The target was putative aconitase subunit 2 from Bacillales, in a sequence that may represent only one domain of the protein.

Target sequence: MNKIKNVIPIQKAFGDPITSDVVVLTGGFSPRYHLNRVTGEFSVEGHPIDGQKVSGKILVCDYARGGIAAGWALNMLKDKGFAPSALVFMKANPVMVQGAIFADIPIAEGFDEAYFELLKQSTRITLDAEKKQIIIES

The binder was a 78-residue minibinder made mostly of helices.

Starting design: DELDEEIEKELQKSTPKMRKMYRKMYRKKMREILGEDAEFDDSDEIFNKWMKKNYKKVFKFLGLEKNPEEFFKKVDKD

The two are predicted to dock like this:
């Protein structure tokens, strides 16, 4: 039993448990503006993740941006295999939740902002929706 | 019940483009469960049940199971 793993509680979660590489974006996230639907890559000019593949990553953000079209963008990205493996927000919005759930993309909301620096220093995490927690794996 | 009625109202407002997108997702999900070559019921009745099931998950996540009308007000504010 390993008692030194960092566990981050979350308030709301949906989806099957998943372990994956983590990417942290500060500020608002919009799948229409921050993801390239043609290449399946992050489009965040000036950020280290710019040009990296979105697939196979758990995306952690401050808040969700955009209206119904942003949620629909998740569905189209998932159809192409370009969606993130999971979404984690401090604050989501209803249309992002709708988009994620209809696309069967795990989504979580409500971690304390104090955990942002820990998540930025992490490379892999587990999102466990049933237990409403994030486990720092590495 | 009231939740089912509210969801049915929203389904009646769906555009053809939106319904086509969600039906594609429904078919993909069924093939994942049943196998790529499986035949399955793709009627509007069964598809609408799938839509309602997903909306209930959304409302459970948002804490709106007893206030589903609040979801549709927020979506209208674009």
């Amino acid at each position: 039993m390993n008692k030194i793993k960092n566990v981050i509680p979350i308030q709301k979660a949906f989806g099957d448990p998943i372990t994956s590489d983590v990417v942290v974006l500060t500020g608002g996230f919009s799948p229409r503006y921050h993801l390239n639907r043609v290449t399946g890559e992050f489009s965040v000019e000036g950020h280290p993740i710019d040009g990296q593949k979105v697939s196979g990553k758990i995306l952690v953000c401050d808040y969700a941006r955009g209206g119904i079209a942003a949620g629909w963008a998740l569905n189209m990205l998932k159809d192409k295999g370009f969606a993130p493996s999971a979404l984690v927000f401090m604050k989501a919005n209803p249309v992002m939740v709708q988009g994620a759930i209809f696309a069967d993309i795990p989504i979580a909301e409500g971690f304390d902002e104090a955990y942002f620096e820990l998540l930025k220093q992490s490379t892999r995490i587990t999102l466990d929706a049933e237990k409403k927690q994030i486990i720092i794996e590495s | 019940d009231e939740l089912d009625e509210e969801i049915e109202k929203e389904l009646q407002k769906s555009t053809p483009k939106m319904r086509k997108m969600y039906r594609k997702m429904y078919r993909k999900k069924m093939r994942e469960i049943l196998g790529e070559d499986a035949e399955f019921d793709d009627s509007d009745e069964i598809f609408n049940k799938w839509m309602k099931k997903n909306y209930k998950k959304v409302f459970k996540f948002l804490g709106l199971e007893k206030n589903p009308e609040e979801f549709f007000k927020k979506v209208d504010k674009d």

Both the structures and the changes in binding described here came from a computational model that scored predicted interfaces; nothing was measured in the laboratory.

In the starting design, the binder's helices 2 and 3 supplied most of the predicted contacts, with helix 4 covering one edge. On helix 2, binder Met18 and Met21 packed against target Trp72, binder Tyr22 met target Gln98 and Phe102, and two lysines, Lys24 and Lys29, formed salt bridges with target Asp79 and Asp104. On helix 3, binder Trp50, Met51, Asn54, Tyr55 and Val58 gathered around target Phe102. Binder Phe61 reached a mixed patch that ran from target Lys12, Ala13 and Phe14 to Ile107, Ala108 and Glu109. Binder Leu62, Phe71 and Lys74 lay against target Pro94. Each mutant below was built on the running best and compared with it.

### Mutant 1: Lys28Gln

This substitution was on binder helix 2, where Lys28 sat at the margin of the interface, only just within reach of target Lys78 and Asp79. The mutant was predicted to be advantageous and became the running best. Gln28 packed against target Asp79, while binder Tyr22 gained a hydrogen bond to target Trp72 and binder Met25 now packed on that residue too. A plausible reason is that removing a positive charge from beside target Lys78 eased a repulsion.

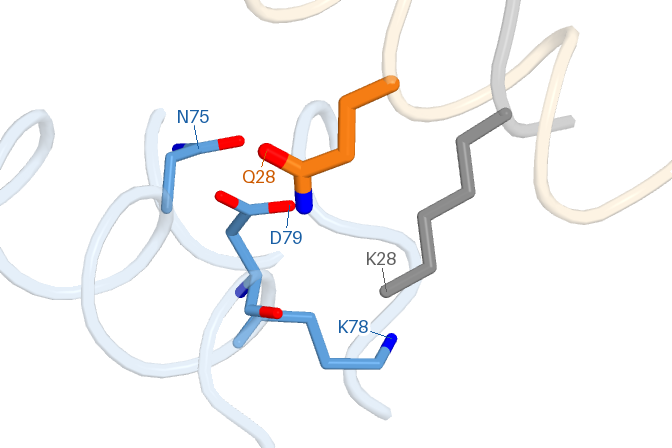
Lys28Gln, with the old side chain in gray, the new one in orange and target residues Asn75, Lys78 and Asp79 in blue. Dashes in these pictures mark polar contacts in a single prediction; a bond that most other predictions lack is treated as absent in the text.

### Mutant 2: Met25Leu + Phe61Ile

Binder Met25, on helix 2, packed against target Trp72 and Asn75. Binder Phe61, on helix 3, touched eight target residues, from Lys12, Ala13 and Phe14 through Val97 and Ile101 to Ile107, Ala108 and Glu109. Predicted binding was greatly reduced, and the running best was kept. The model could not place this mutant with confidence, so there were no new contacts to read. Both new side chains were still hydrophobic; the loss of the aromatic ring at position 61 may have mattered, but the pair does not separate the two effects.

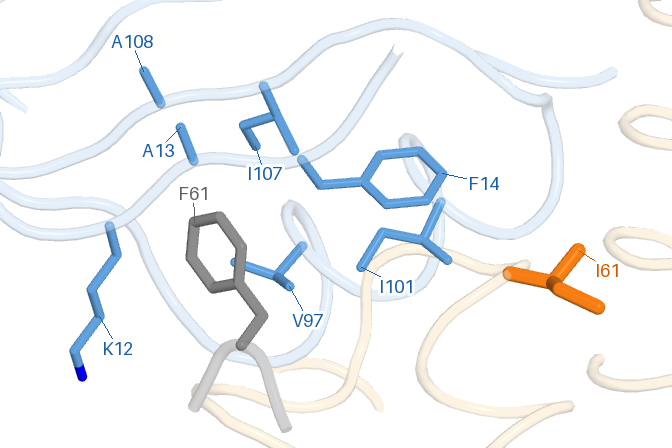
Phe61Ile, laid onto the earlier design's pose, near target residues Lys12, Ala13, Phe14, Val97, Ile101, Ile107 and Ala108.

### Mutant 3: Phe61Asp

Here Phe61 was replaced alone, and the same broad set of target contacts was at stake. The substitution ranked far worse and was not carried forward. Again the model gave no dependable placement. Because this was a single change, the loss can be assigned to position 61: a small, charged side chain probably could not replace a large aromatic one on a patch that included target Phe14, Val97, Ile101 and Ile107.

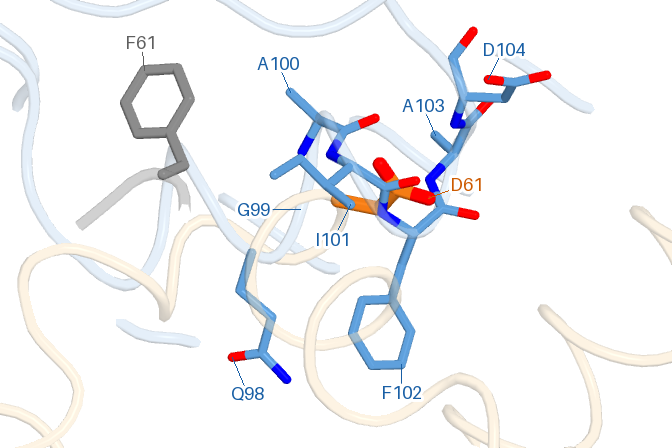
Phe61Asp, laid onto the earlier design's pose, near target residues Gln98, Gly99, Ala100, Ile101, Phe102, Ala103 and Asp104.

### Mutant 4: Met25Tyr + Lys57Glu

Met25 packed against target Trp72 and Asn75, and binder Lys57, on helix 3, lay along target Phe14 and Ile101. The pair was predicted to destabilize the complex strongly, so the running best stood. No trustworthy arrangement emerged for the mutant. Met25Tyr introduced a bulkier, more rigid side chain and Lys57Glu reversed a charge; either could have contributed, and the result does not say which.

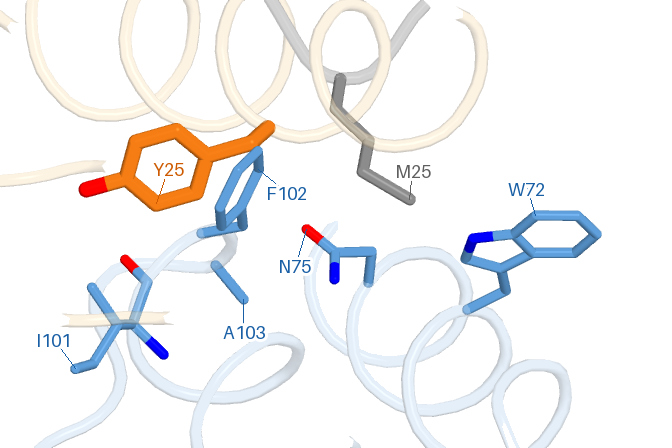
Met25Tyr, laid onto the earlier design's pose, near target residues Trp72, Asn75, Ile101, Phe102 and Ala103.

### Mutant 5: Tyr55Phe + Val75Ile

Binder Tyr55, on helix 3, made a hydrogen bond to target Gln98 and packed on target Phe102. Binder Val75, in the loop after helix 4, touched target Ile68 and Val95. Together the substitutions improved predicted binding, and the mutant became the running best. Phe55 kept its packing on target Phe102 without the hydrogen bond, and Ile75 stayed on target Ile68 but left Val95. Binder Tyr22 now packed on target Gln98, though its hydrogen bond to Trp72 was lost. The gain may reflect a more hydrophobic fit, but credit cannot be divided between the two changes.

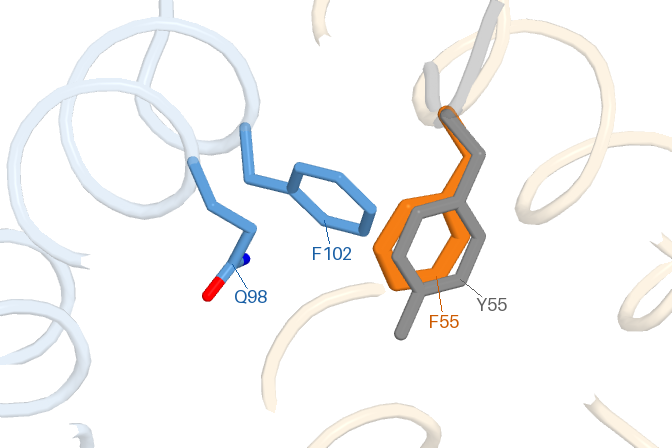
Tyr55Phe, near target residues Gln98 and Phe102.

### Mutant 6: Leu62Asn + Phe71Trp

Binder Leu62, near the end of helix 3, packed against target Pro94 and Val97, and binder Phe71, on helix 4, against target Pro94 and Gln98. The predicted effect was strongly negative, and the running best was unchanged. Asn62 made only marginal contact with target Lys12 and Val97, while Trp71 kept Gln98 but lost Pro94. Binder Asp78 also gave up a hydrogen bond to the backbone of target Ile68. A polar side chain in place of leucine probably suited the hydrophobic Pro94 and Val97 poorly, although the tryptophan may have shared in the loss.

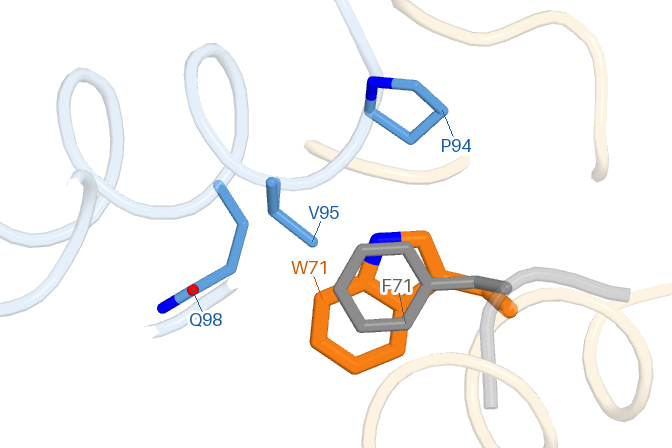
Phe71Trp, near target residues Pro94, Val95 and Gln98.

### Mutant 7: Trp50Phe

Binder Trp50, on helix 3, packed against target Phe102. Replacing it with the smaller aromatic ranked worse, and the substitution was dropped. Phe50 still packed on Phe102, and binder Met51 joined it there; binder Gln28 gained a hydrogen bond to the backbone of target Asn75, while binder Tyr22 no longer packed on Gln98. Since an aromatic contact survived, the likeliest reason is the smaller surface that phenylalanine offered.

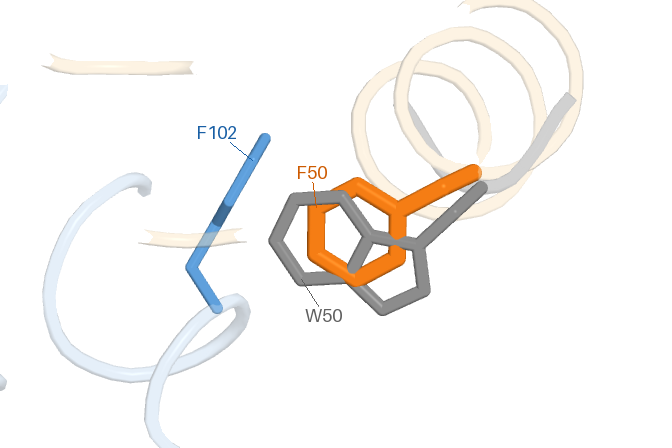
Trp50Phe, near target residue Phe102.

### Mutant 8: Gln28Lys + Lys74Leu

The first substitution restored the original lysine at position 28, where Gln28 packed on target Asp79. The second was on helix 4, where binder Lys74 packed on target Pro94. Predicted binding was essentially unchanged, so the running best was retained. Lys28 still met Asp79 and Leu74 still met Pro94, though binder Phe61 lost its contact with Ile101. The preserved partners probably account for the neutral result, but opposing effects of the two substitutions could also have cancelled.

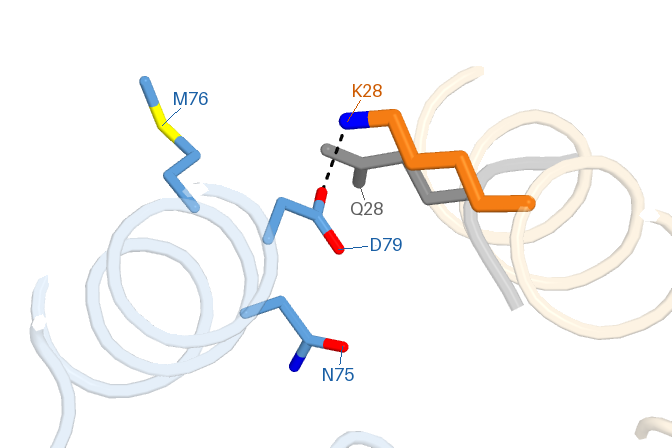
Gln28Lys, near target residues Asn75, Met76 and Asp79.

### Mutant 9: Phe55Tyr + Leu62Ser

This mutant returned tyrosine to position 55, where Phe55 packed on target Phe102, and replaced Leu62, which covered target Pro94 and Val97. It was predicted to be severely damaging and was set aside. Tyr55 packed on both Gln98 and Phe102, whereas Ser62 kept only a faint contact with Lys12 and Val97. Binder Ile75 shifted from target Ile68 to Val95. The small, polar serine probably left the hydrophobic surface poorly covered, but the tyrosine was not tested separately.

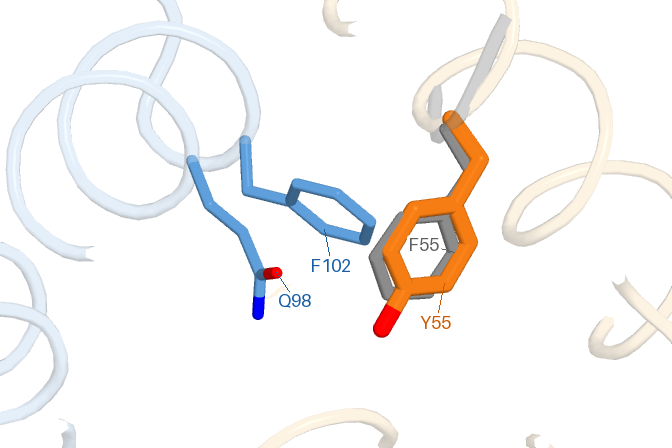
Phe55Tyr, near target residues Gln98 and Phe102.

### Mutant 10: Glu32Gln + Leu62Trp

Binder Glu32, on helix 2, lay just within reach of target Lys78; Leu62 again packed against target Pro94 and Val97. The pair ranked far worse, leaving the running best in place. Even so, Gln32 formed a hydrogen bond to the backbone of Lys78, and Trp62 touched six target residues: Lys12, Ala92, Asn93, Pro94, Val97 and Glu109. Elsewhere, binder Met18 left Trp72, Gln28 left Asp79 and Phe61 left Glu109. The larger indole may have gained its contacts by disturbing its neighbors.

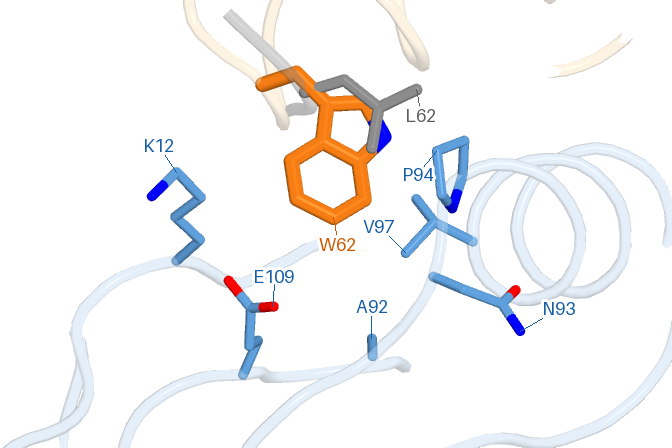
Leu62Trp, near target residues Lys12, Ala92, Asn93, Pro94, Val97 and Glu109.

### Mutant 11: Asn54Ala + Lys74Ile

Binder Asn54, on helix 3, packed on target Phe102, and Lys74 on target Pro94. The mutant was predicted to be tolerated, with no meaningful change in rank, and was not adopted. Ala54 and Ile74 kept those same partners, and binder Gln28 gained a hydrogen bond to the backbone of target Asn75. Neither original side chain seemed to offer a polar interaction that the complex depended on.

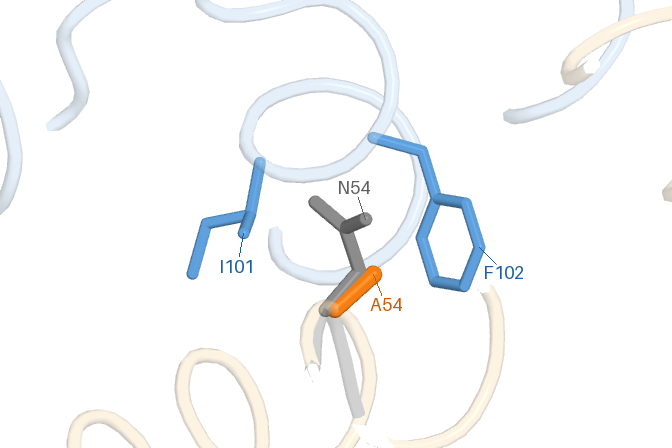
Asn54Ala, near target residues Ile101 and Phe102.

### Mutant 12: Tyr22Thr + Leu62Tyr

Binder Tyr22, on helix 2, packed on target Gln98 and Phe102, and Leu62 on target Pro94 and Val97. Predicted binding was reduced, and the running best carried on. Thr22 held only Phe102; Tyr62 touched Lys12 and Val97 but not Pro94. Binder Met18 moved from Trp72 to Ile68 and Gln98, Gln28 lost Asp79, and the salt bridge between binder Lys29 and target Asp104 disappeared. Threonine's smaller size and lack of a ring may have contributed, as may the change at position 62.

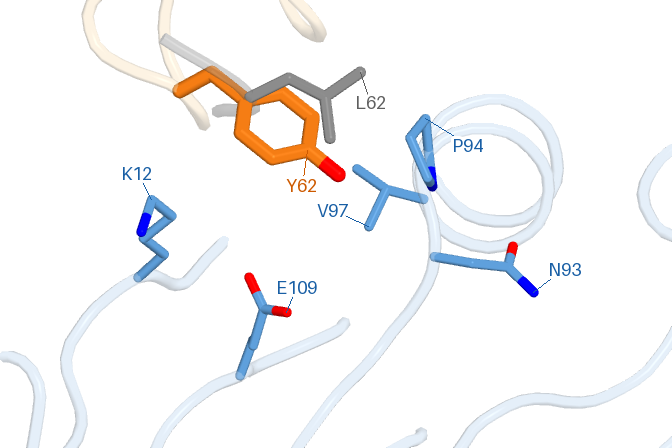
Leu62Tyr, near target residues Lys12, Asn93, Pro94, Val97 and Glu109.

### Mutant 13: Met21Phe + Phe55Tyr

Binder Met21 packed on target Trp72 from helix 2, while Phe55 packed on target Phe102 from helix 3. The model ranked the pair worse, and it was discarded. Phe21 still packed on Trp72, and Tyr55 added a hydrogen bond to Gln98 while keeping Phe102. Binder Met51 gained Phe102, but Ile75 lost Ile68. These contacts do not clearly explain the decline.

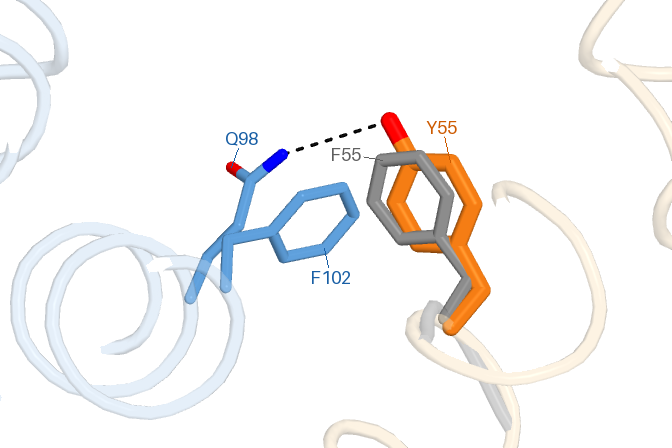
Phe55Tyr, near target residues Gln98 and Phe102.

### Mutant 14: Val58Ser

Binder Val58, on helix 3, packed against target Gln98, Ile101 and Phe102. This single substitution was predicted to destabilize the complex markedly, and valine was kept. Ser58 retained only Gln98, and binder Asp78 lost its hydrogen bond to the backbone of Ile68. Serine, smaller and polar, was probably a poor match for the hydrophobic Ile101 and Phe102.

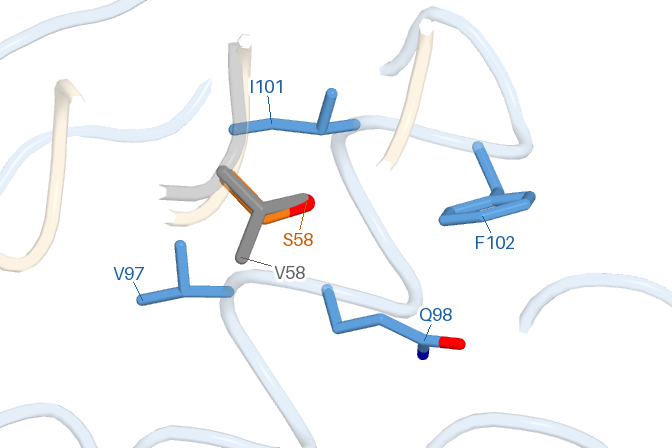
Val58Ser, near target residues Val97, Gln98, Ile101 and Phe102.

### Mutant 15: Met21Leu + Phe71Leu

Met21 packed on target Trp72, and Phe71 on target Pro94 and Gln98. The predicted effect was heavily negative, so neither leucine was carried forward. Leu21 still met Trp72, but Leu71 kept Pro94 and lost Gln98; binder Lys29 now packed on Asp104. Loss of the aromatic ring at position 71 is one possible reason, with a contribution from position 21 not excluded.

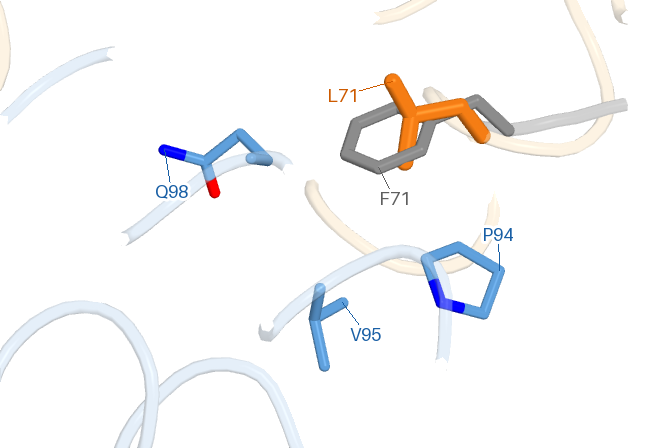
Phe71Leu, near target residues Pro94, Val95 and Gln98.

### Mutant 16: Ser14Phe + Asn67Lys

Both substitutions lay in binder loops, and neither Ser14 nor Asn67 had a steady contact with the target. The pair was predicted to stabilize the complex and became the running best. Phe14 and Lys67 made no steady target contacts either, and two contacts elsewhere vanished: binder Lys57 with target Phe14, and binder Asp78 with the backbone of target Ile68. The interface therefore does not explain the gain; an effect within the binder itself is possible but was not shown.

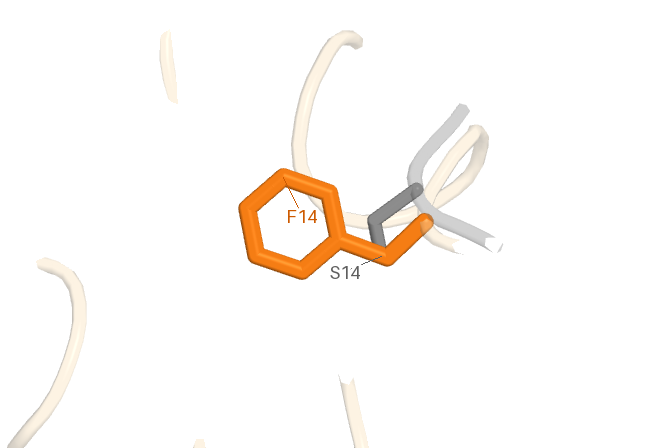
Ser14Phe, with no target residue close enough to be drawn.

### Mutant 17: Phe61Glu

Phe61 still spanned target Lys12, Ala13, Phe14, Val97, Ile101, Ile107 and Glu109. Changing it to glutamate ranked far worse, and the running best remained. The model offered no reliable pose from which to read contacts. As a single change, it points to position 61 itself, where a negative charge probably suited the largely hydrophobic patch badly.

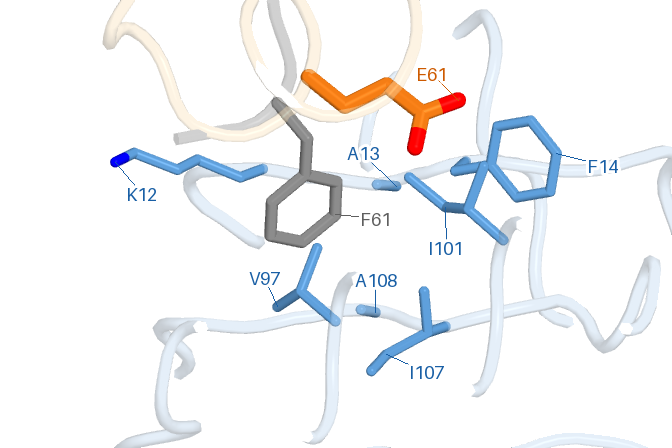
Phe61Glu, laid onto the earlier design's pose, near target residues Lys12, Ala13, Phe14, Val97, Ile101, Ile107 and Ala108.

### Mutant 18: Tyr22Glu + Phe71Tyr

Tyr22 packed on target Trp72, Gln98 and Phe102 and made a hydrogen bond to Gln98; Phe71 packed on target Pro94 and Gln98. The pair was predicted to be highly damaging and was rejected. Glu22 made hydrogen bonds to Trp72 and Gln98 but no longer packed on the target, while Tyr71 kept both partners and added a hydrogen bond to Gln98. The new polar contacts probably did not make up for the aromatic packing lost at position 22.

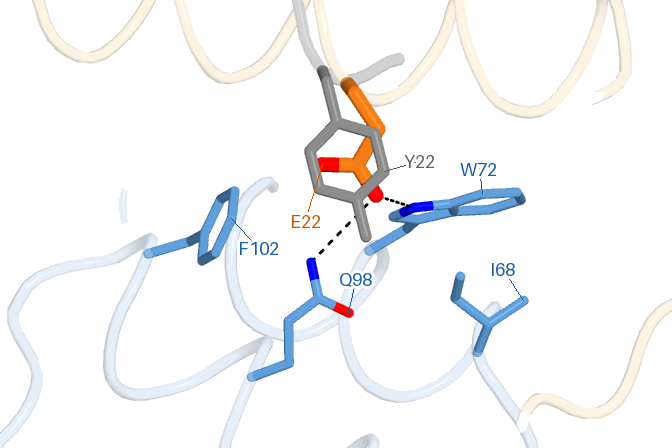
Tyr22Glu, near target residues Ile68, Trp72, Gln98 and Phe102.

### Final design

The overall best was the mutant that introduced Ser14Phe + Asn67Lys, which also carried Lys28Gln, Tyr55Phe and Val75Ile. It ranked far better than the starting design, and its interface was predicted with confidence.

Final design: DELDEEIEKELQKFTPKMRKMYRKMYRQKMREILGEDAEFDDSDEIFNKWMKKNFKKVFKFLGLEKKPEEFFKKIDKD

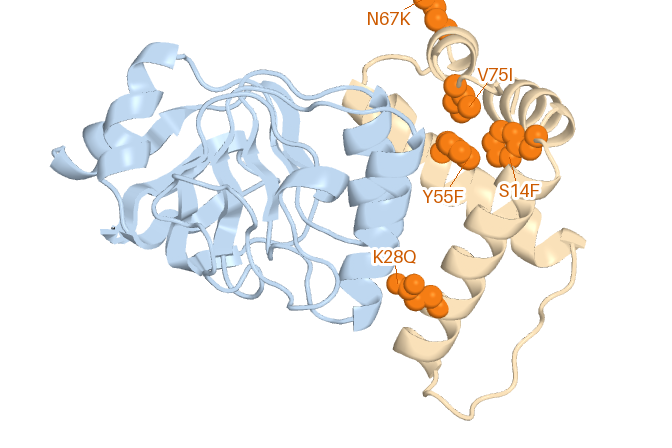
The whole final complex, with the target in pale blue, the binder in pale orange and the side chains that differ from the start as orange spheres.

### What this target wanted from a binder

The predictions favored a broad hydrophobic and aromatic face. The clearest evidence came from single substitutions on binder helix 3. Position 61 favored phenylalanine over either acidic residue, position 58 favored valine over serine, and position 50 favored tryptophan over phenylalanine. These side chains served the surface around target Val97, Ile101 and Phe102, with position 61 extending to the strands.

Other preferences were less certain because substitutions came together. Leucine at position 62 outranked every mutant carrying asparagine, serine, tryptophan or tyrosine there, which suggests a medium-sized hydrophobic side chain against target Pro94 and Val97. Phenylalanine at position 71, tyrosine at 22 and methionine at 21 and 25 were likewise best left alone. Phenylalanine at position 55 was favored in company, even without the hydrogen bond to target Gln98.

The edge was more forgiving. Position 74 accepted leucine or isoleucine against target Pro94, and position 54 accepted alanine, each in a neutral pair. Glutamine helped at position 28 when tested alone, yet a later return to lysine, paired with Lys74Leu, made no difference. The loop changes at positions 14 and 67 helped together for reasons the contacts did not reveal.

The predictions therefore advised against placing acidic or small polar side chains on the hydrophobic center, and against judging a substitution by its number of new contacts or hydrogen bonds alone.